Biochemist: The binder covers a mostly helical surface toward the C-terminal end of a bacterial GIY-YIG nuclease family protein, where alanines and leucines lie among charged side chains, chiefly arginines.

The target sequence is: MEGLYSVYMVRCSDGSLYTGYTVDVARRVASHNAGTGARYTRSRRPVSLAAEAAFPTRHEAMRAEALIKRLDRAEKLALTRLYGVDPDRFRAAVAALIA

The starting design, an 87-residue minibinder, is: MSRKEDWREILREMMGPEIDAFFALVDSLSDEGLRELAEKLKEAAAEAFRRYEEEEDGELAERYREAHSHLSIMKLYIRVVLKERAQ

Modelled complex:
């Protein structure tokens, strides 16, 4: 199974969380820190990766992004903590959420 | 593969076998009961976070932060259960 599309979360300088999807997480995070990523993150730099998971299809990554964005802050933080324990657990949780 | 069963395995790994009592409670509740439980979990998570912010002892603060995380994930689990019941 190829993981071509990733959902990701970054922690911003003000402690807020931003969610997106991309084909290259490292490049996208660098773009955010360069000020060319998104308006939300431009004024909240630096950002650091909080979580990421790869999915085989763009649809899955987009659905994951949409569902994560609807979570409240406490739920988003819990997911990033899960990633910190084990990235595979984060991916499994997100996959189950979008299934 | 059931989304509920995947989440149960994740929560057991994260919080230990005591979470099985929570699963039994969830299974016993109506949809309205689940919505009420989710609201109580939201309130408990908010209280845990408030205590985390107030606590100056690093070890105790970490316990409050962990409680906040666990309660928040339990609330997400209820969302999964409600979604599956609606299908």
């Amino acid at each position: 199974m190829e993981g071509l599309y990733s959902v990701y979360m970054v922690r911003c300088s003000d402690g807020s969380l931003y969610t997106g999807y991309t084909v290259d997480v490292a490049r996208r995070v660098a773009s955010h820190n360069a000020g060319t990523g998104a308006r939300y993150t431009r004024s909240r730099r630096p950002v650091s990766l909080a979580a990421e998971a790869a999915f085989p299809t763009r649809h899955e990554a987009m659905r994951a992004e949409a569902l994560i964005k609807r979570l409240d802050r406490a739920e988003k933080l819990a997911l990033t903590r899960l990633y910190g324990v084990d990235p595979d657990r984060f991916r499994a949780a997100v996959a189950a959420l979008i299934a | 593969m059931s989304r509920k069963e995947d989440w149960r395995e994740i929560l057991r790994e994260m919080m230990g076998p005591e979470i099985d009592a929570f699963f039994a409670l969830v299974d016993s509740l109506s949809d309205e009961g689940l919505r009420e439980l989710a609201e109580k979990l939201k309130e408990a998570a908010a209280e845990a976070f408030r205590r985390y912010e107030e606590e100056e002892d690093g070890e105790l603060a970490e316990r409050y932060r962990e409680a906040h995380s666990h309660l928040s994930i339990m609330k997400l689990y209820i969302r999964v259960v409600l979604k599956e019941r609606a299908q």

How do they meet?

Structural biologist: Binder helix 1 lies against the target's Leu82, Arg89, Ala92, Ala93 and Ala96, while helix 4 covers the target stretch from Leu71 to Arg81. Every structure and binding outcome here is computed rather than measured. Each mutant is built on and compared with the reference, meaning the best design so far.

Biochemist: Take binder arginine 3 to methionine, glutamate 13 to aspartate and lysine 83 to isoleucine. Arg3 touches target Ala96 and hydrogen-bonds to the Ala99 backbone, Glu13 forms a salt bridge with target Arg89, and Lys83 sits near target Arg63. What happens?

Structural biologist: The combination is predicted to weaken binding, so the starting design remains the reference. The mutant has no reliable placement on the target, and the mutations' separate effects are unknown.

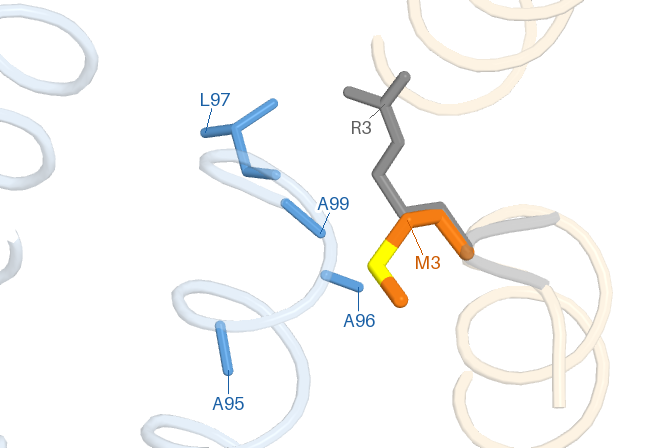
Arginine 3 to methionine, overlaid on the reference pose, with the old side chain gray, the new one orange and target Ala95, Ala96, Leu97 and Ala99 blue. These views use one predicted model apiece and draw its polar contacts as dashes; some don't hold up in repeat predictions, and the text doesn't count them.

Biochemist: What about arginine 3 to proline, beside target Ala96 and Ala99, with lysine 75 to methionine? Lys75 pairs with the target's Asp72 and Glu75.

Structural biologist: Predicted binding is reduced, and the binding geometry is uncertain. Methionine cannot form those salt bridges, a plausible cost, though the proline may also contribute.

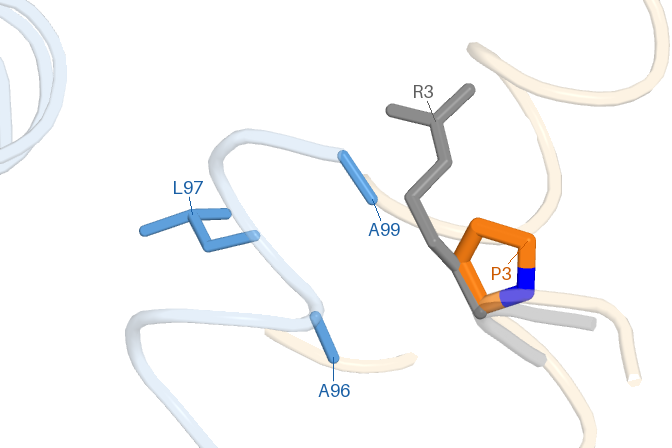
Arginine 3 to proline, overlaid on the reference pose beside target Ala96, Leu97 and Ala99.

Biochemist: Binder Met14 only grazes target Leu82, and Ser69 brushes target Ala78 and Arg81. How does methionine 14 to isoleucine fare with serine 69 to glutamate?

Structural biologist: The pair is disfavored by the calculation. No dependable model of the complex emerges, so contacts cannot tell us why.

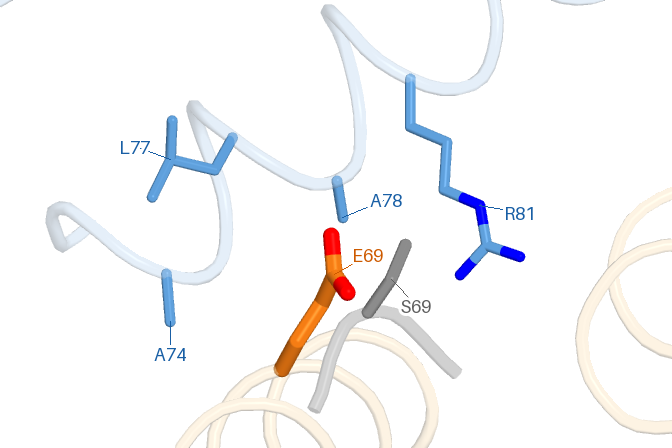
Serine 69 to glutamate, with target Ala74, Leu77, Ala78 and Arg81.

Biochemist: Suppose arginine 3 to proline, by target Ala96 and Ala99, comes with arginine 65 to methionine. Binder Arg65 lies against target Arg81.

Structural biologist: That is predicted to strengthen binding, and both mutations enter the reference. Pro3 still touches the alanines, without the hydrogen bond. Met65 rests on target Leu77 and Arg81, and binder Trp7 gains contact with target Leu97 and a hydrogen bond to the Ala93 backbone. Replacing charge repulsion with nonpolar packing at position 65 is a likely benefit, although neither mutation is isolated.

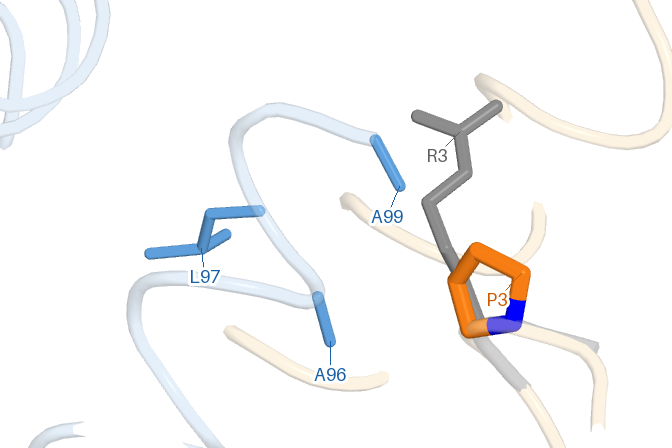
Arginine 3 to proline, with target Ala96, Leu97 and Ala99.

Biochemist: And glutamate 9 to leucine with leucine 76 to serine? Glu9 has no consistent partner, while Leu76 sits against target Leu71, Glu75 and Leu79.

Structural biologist: The predicted effect is strongly negative, and the binder cannot be placed with confidence. A small polar serine probably leaves those target leucines poorly covered, though position 9 may share the blame.

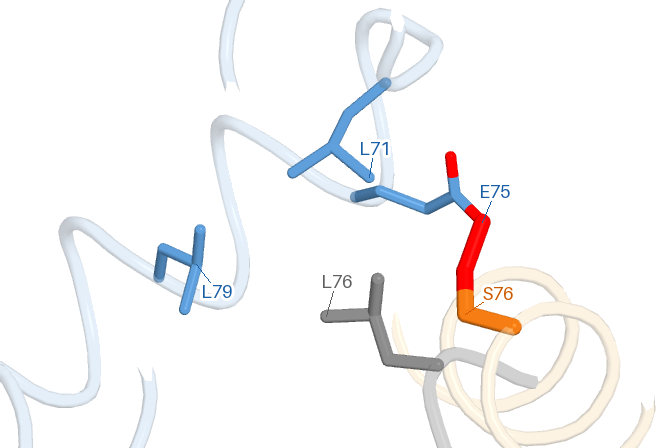
Leucine 76 to serine, with target Leu71, Glu75 and Leu79.

Biochemist: Consider glutamate 62 to tryptophan and lysine 83 to asparagine. In this reference, Glu62 pairs with target Arg81, and Lys83, still near target Arg63, hydrogen-bonds to the backbone of target Leu97 and Ala99.

Structural biologist: This mutant is expected to reduce affinity greatly. Neither new residue holds a steady contact, and binder Met65 loses target Leu77. Giving up polar interactions at both ends of the helix 4 contact may explain it.

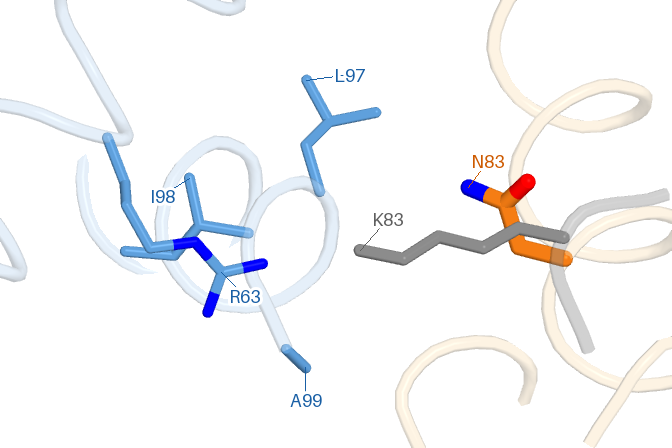
Lysine 83 to asparagine, with target Arg63, Leu97, Ile98 and Ala99.

Biochemist: What does isoleucine 73 to leucine do alone? Ile73 contacts target Ala78.

Structural biologist: Predicted binding is greatly improved, and this becomes the reference. Leu73 touches the same alanine, binder Met14 now settles against target Leu82 and Val85, and binder Arg79 loses target Leu71 and Glu75. The contacts do not readily explain so large a gain. Leucine branches farther from the backbone and suits helices better, so it may let the surfaces fit more comfortably.

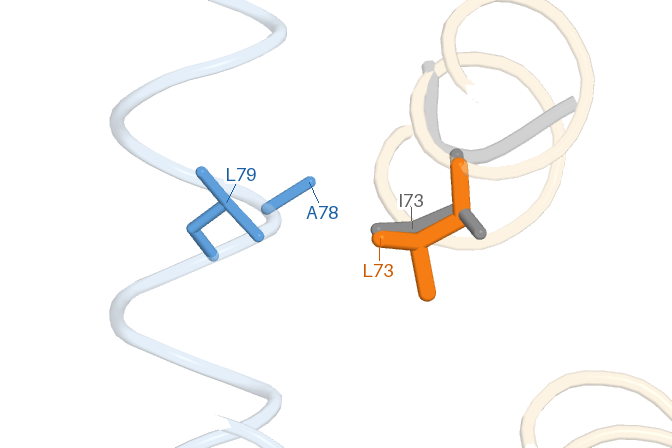
Isoleucine 73 to leucine, with target Ala78 and Leu79.

Biochemist: Binder Ile10 lies among target Leu82, Ala92 and Ala93. What about isoleucine 10 to glutamine?

Structural biologist: It is predicted to weaken binding. Gln10 hydrogen-bonds to target Arg89 but gives up the nonpolar contacts, and binder Trp7 loses its bond to target Ala93 and its contact with Leu97. The new hydrogen bond apparently cannot pay for the lost packing.

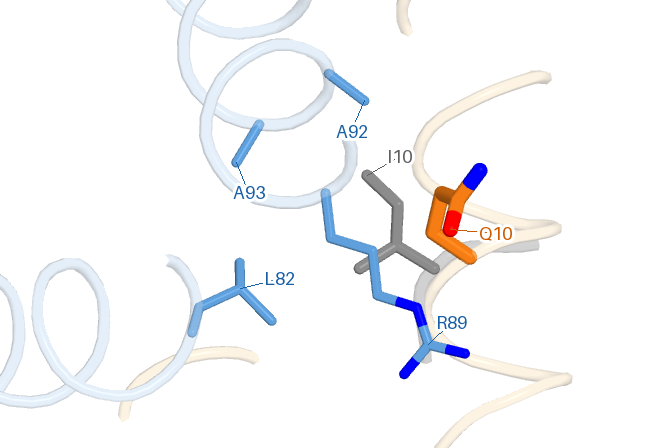
Isoleucine 10 to glutamine, with target Leu82, Arg89, Ala92 and Ala93.

Biochemist: Now take aspartate 6 to methionine, methionine 14 to leucine and glutamate 62 to glutamine. Asp6 hardly reaches target Ala96, Met14 touches target Leu82 and Val85, and Glu62 pairs with target Arg81.

Structural biologist: Together they are expected to enhance affinity, and all three join the reference. Met6 covers target Ala92 and Ala96, Leu14 keeps target Leu82, and Gln62 has no lasting partner. Binder Glu9 also comes to rest on target Arg89. Better packing along helix 1 may outweigh the lost salt bridge, but no single mutation can take the credit.

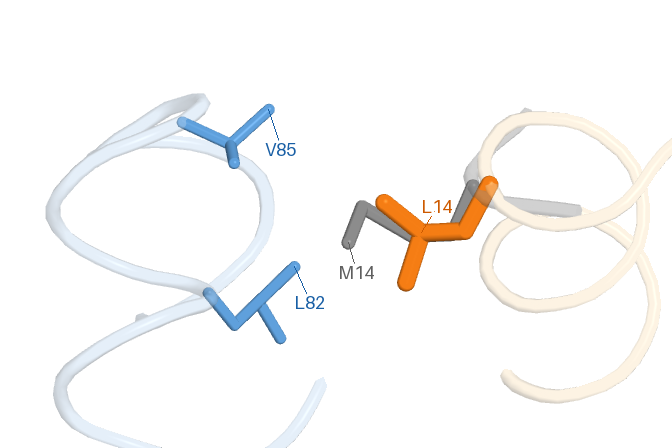
Methionine 14 to leucine, with target Leu82 and Val85.

Biochemist: How about tryptophan 7 to lysine? Trp7 lies on target Ala93 and Leu97 and hydrogen-bonds to the Ala93 backbone.

Structural biologist: It is strongly disfavored by the calculation. Lys7 touches target Ala96 and Leu97 and bonds to the Ala96 backbone, but binder Pro3 and Met6 lose their alanine contacts. The broad, rigid ring probably seats this end of the helix in a way a flexible lysine cannot.

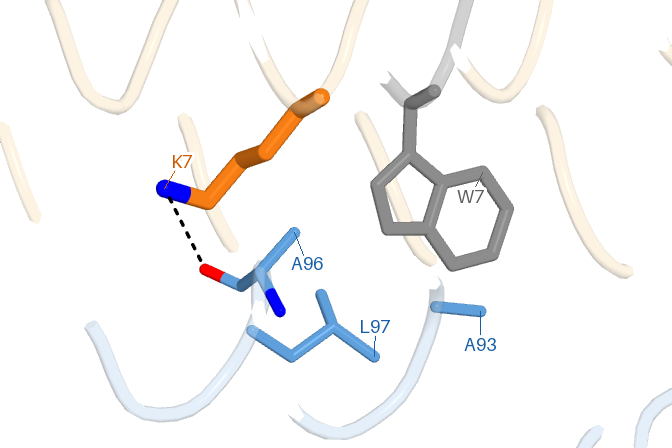
Tryptophan 7 to lysine, with target Ala93, Ala96 and Leu97.

Biochemist: What follows from methionine 6 to arginine plus methionine 65 to aspartate? Met6 covers target Ala92 and Ala96, and Met65 covers target Leu77 and Arg81.

Structural biologist: The predicted effect is negative. Arg6 keeps the alanine contacts, but binder Glu9 loses its salt bridge to target Arg89. Asp65 pairs with target Arg81, while both it and binder His68 are out of contact with target Leu77. The new charge pair seems not to offset those losses.

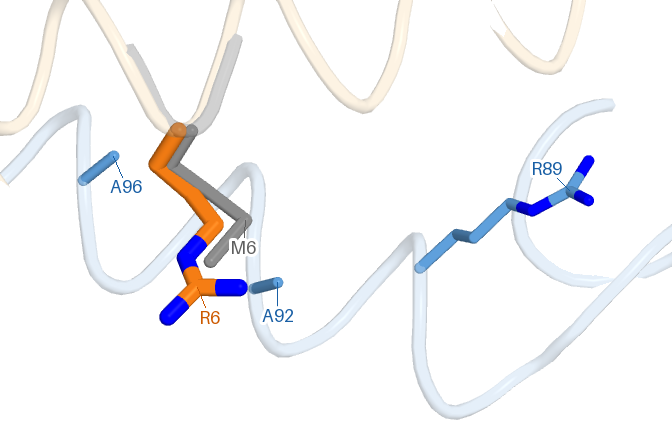
Methionine 6 to arginine, with target Arg89, Ala92 and Ala96.

Biochemist: Binder Glu66 just brushes target Arg81. What if the charge is reversed, glutamate 66 to arginine?

Structural biologist: Predicted binding is essentially unchanged, so the reference keeps glutamate. Arg66 also only skims that arginine, and is presumably too peripheral for its charge to matter much.

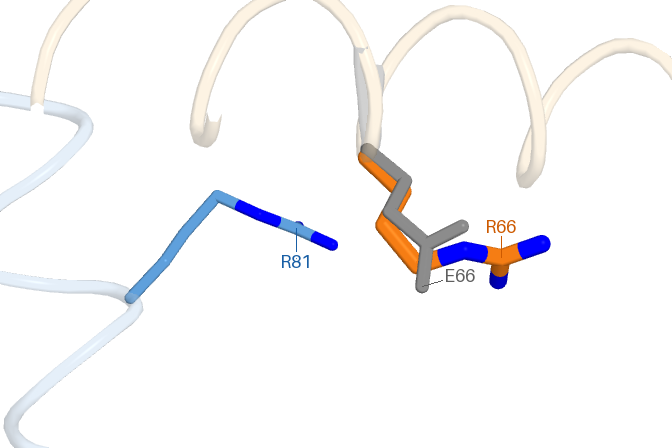
Glutamate 66 to arginine, with target Arg81.

Biochemist: And glutamate 13 to serine with leucine 76 to arginine? Glu13 pairs with target Arg89, and Leu76 contacts target Leu71, Glu75 and Leu79.

Structural biologist: They are predicted to weaken binding sharply, leaving no trustworthy pose. Removing a salt bridge and putting a charge against leucines could each be costly.

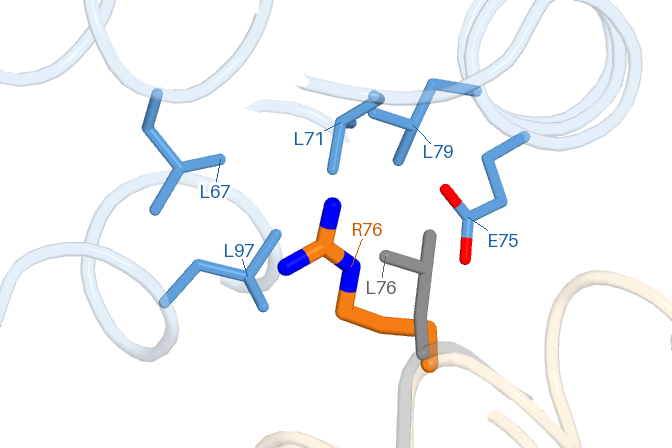
Leucine 76 to arginine, overlaid on the reference pose beside target Leu67, Leu71, Glu75, Leu79 and Leu97.

Biochemist: Take methionine 6 to glutamate, over target Ala92 and Ala96, with histidine 68 to isoleucine. His68 touches target Ala74 and Leu77.

Structural biologist: The predicted effect is about neutral, and the reference stands. Glu6 still reaches both its alanines, while Ile68 retains only target Ala74. A long, flexible side chain at position 6 seems able to supply that packing even with a charged tip.

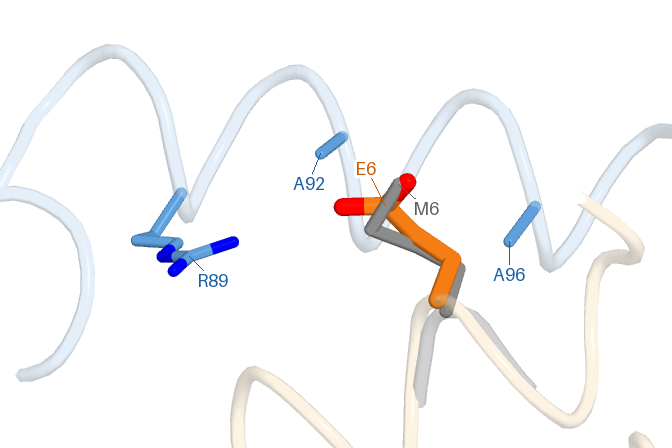
Methionine 6 to glutamate, with target Arg89, Ala92 and Ala96.

Biochemist: What about histidine 68 to glutamine, serine 69 to aspartate and lysine 75 to leucine? His68 meets target Ala74 and Leu77, Ser69 now touches target Ala78 and hydrogen-bonds to Arg81, and Lys75 bridges target Asp72 and Glu75.

Structural biologist: This mutant is expected to reduce affinity. Gln68 keeps target Ala74, and Asp69 keeps target Ala78 while forming a salt bridge with Arg81, but Leu75 scarcely reaches target Glu75. Losing the lysine's salt bridges is a reasonable suspect, as with methionine there, though neither mutant isolates it.

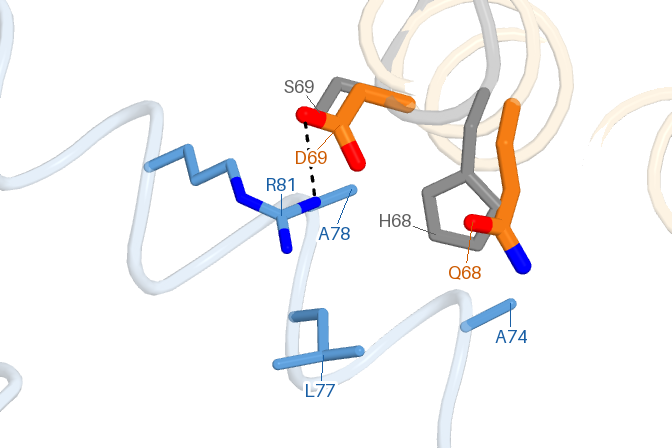
Serine 69 to aspartate and histidine 68 to glutamine, with target Ala74, Leu77, Ala78 and Arg81.

Biochemist: Suppose proline 3 to glycine accompanies histidine 68 to isoleucine. Pro3 rests on target Ala96, and His68 on target Ala74 and Leu77.

Structural biologist: Predicted binding stays about the same, and neither is carried forward. Gly3 makes only glancing contact, and Ile68 again holds target Ala74 alone. Helix 1 loses some alanine contacts, but binder Phe49 reaches target Arg73 and Leu77, which may compensate.

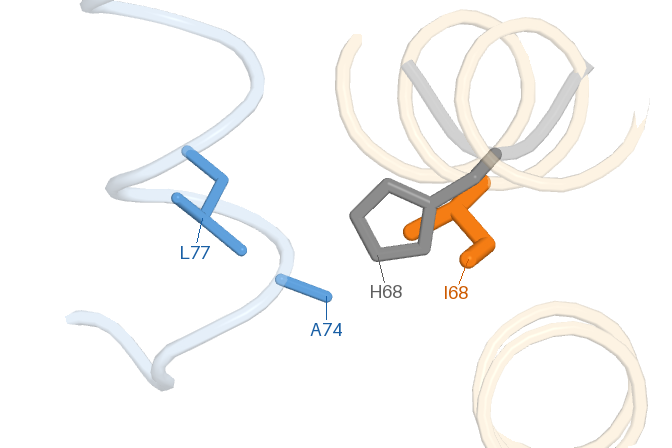
Histidine 68 to isoleucine, with target Ala74 and Leu77.

Biochemist: How does methionine 6 to tyrosine fare with lysine 83 to isoleucine? Met6 lies on target Ala92 and Ala96, and Lys83 bonds to the target backbone at Leu97 and Ala99.

Structural biologist: Predicted binding is greatly reduced. Tyr6 finds no stable contact, Ile83 merely grazes the lysine's partners, and binder Glu9 loses target Arg89. A bulky ring may fit poorly where flexible chains lie easily, adding to the cost of the missing hydrogen bonds.

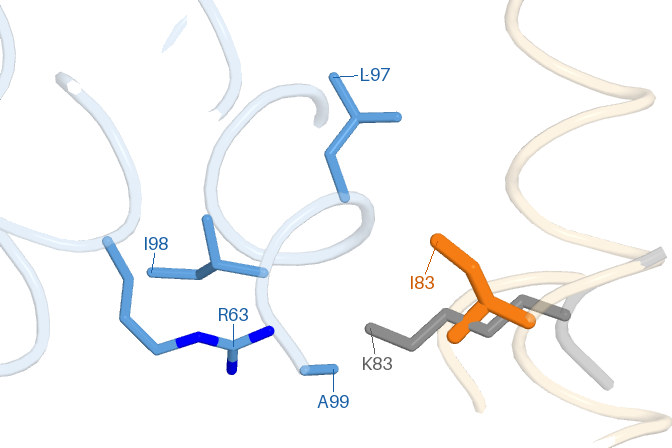
Lysine 83 to isoleucine, with target Arg63, Leu97, Ile98 and Ala99.

Biochemist: Consider lysine 42 to leucine and leucine 76 to alanine. Lys42, on helix 3, hardly meets target Asp72, while Leu76 contacts target Leu71, Glu75 and Leu79.

Structural biologist: The pair is disfavored by the calculation. Leu42 stays marginal. Ala76 touches target Glu75 and makes a backbone hydrogen bond with it, but misses both leucines. Alanine is probably too short for this patch.

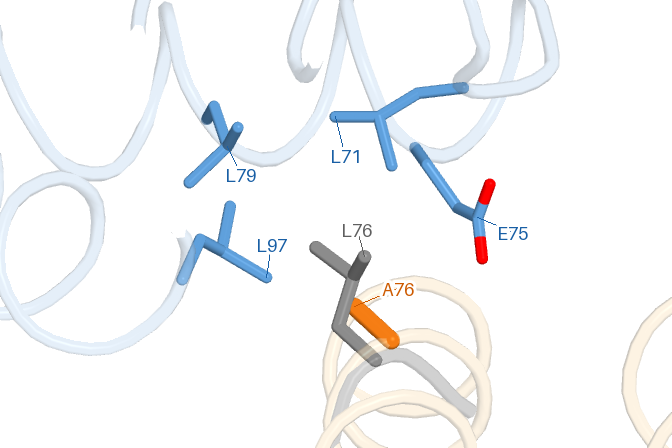
Leucine 76 to alanine, with target Leu71, Glu75, Leu79 and Leu97.

Biochemist: What does lysine 83 to isoleucine do by itself? The lysine is close to the like charge of target Arg63 and bonds to the backbone of target Leu97 and Ala99.

Structural biologist: It is predicted to weaken binding, so lysine stays. Ile83 makes no persistent contact, suggesting that the hydrogen bonds are worth more than relief from repulsion. The loss is smaller than when Tyr6 is also present, which implies that the tyrosine carries its own cost.

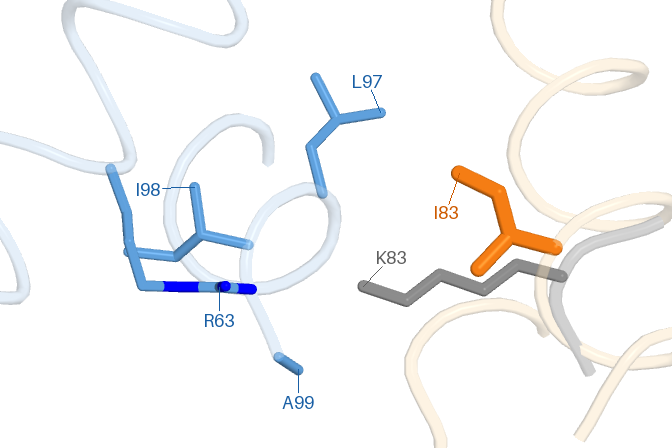
Lysine 83 to isoleucine, beside target Arg63, Leu97, Ile98 and Ala99.

Biochemist: Which design ranks highest overall?

Structural biologist: The one carrying Pro3, Met6, Leu14, Gln62, Met65 and Leu73. Its predicted binding is greatly improved over the start, and its interface is modelled with confidence.

Its sequence is: MSPKEMWREILRELMGPEIDAFFALVDSLSDEGLRELAEKLKEAAAEAFRRYEEEEDGELAQRYMEAHSHLSLMKLYIRVVLKERAQ

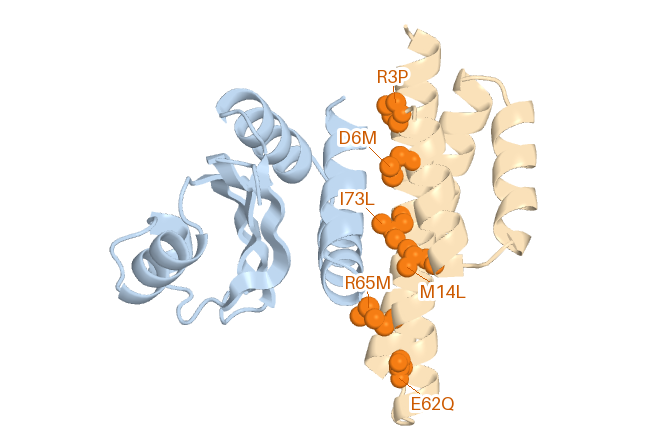
The whole final complex, with the target pale blue, the binder pale orange and the side chains that differ from the start as orange spheres.

Biochemist: So what does this target want from a binder?

Structural biologist: The predictions favor well-fitted nonpolar side chains over its alanines and leucines. On binder helix 1, that means tryptophan at 7 against target Ala93 and Leu97, and isoleucine at 10 against target Leu82, Ala92 and Ala93, supported by a long, flexible residue at 6. On helix 4, it means leucine at 73 over target Ala78, the clearest single gain, and probably leucine at 76 against target Leu71 and Leu79 and methionine at 65 against target Leu77.

Around that core, they favor binder Lys83 bonding to the target's C-terminal backbone. Binder Lys75 facing target Asp72 and Glu75, and binder Glu9 and Glu13 facing target Arg89, also look worth keeping, though that evidence comes from combined mutations. Binder positions 3, 66 and 68 appear more tolerant.

The predictions argue against lysine at binder position 7, a polar residue at 10, a small or charged one at 76, and tyrosine at 6. They also caution against trading nonpolar packing for an extra hydrogen bond or salt bridge on this surface.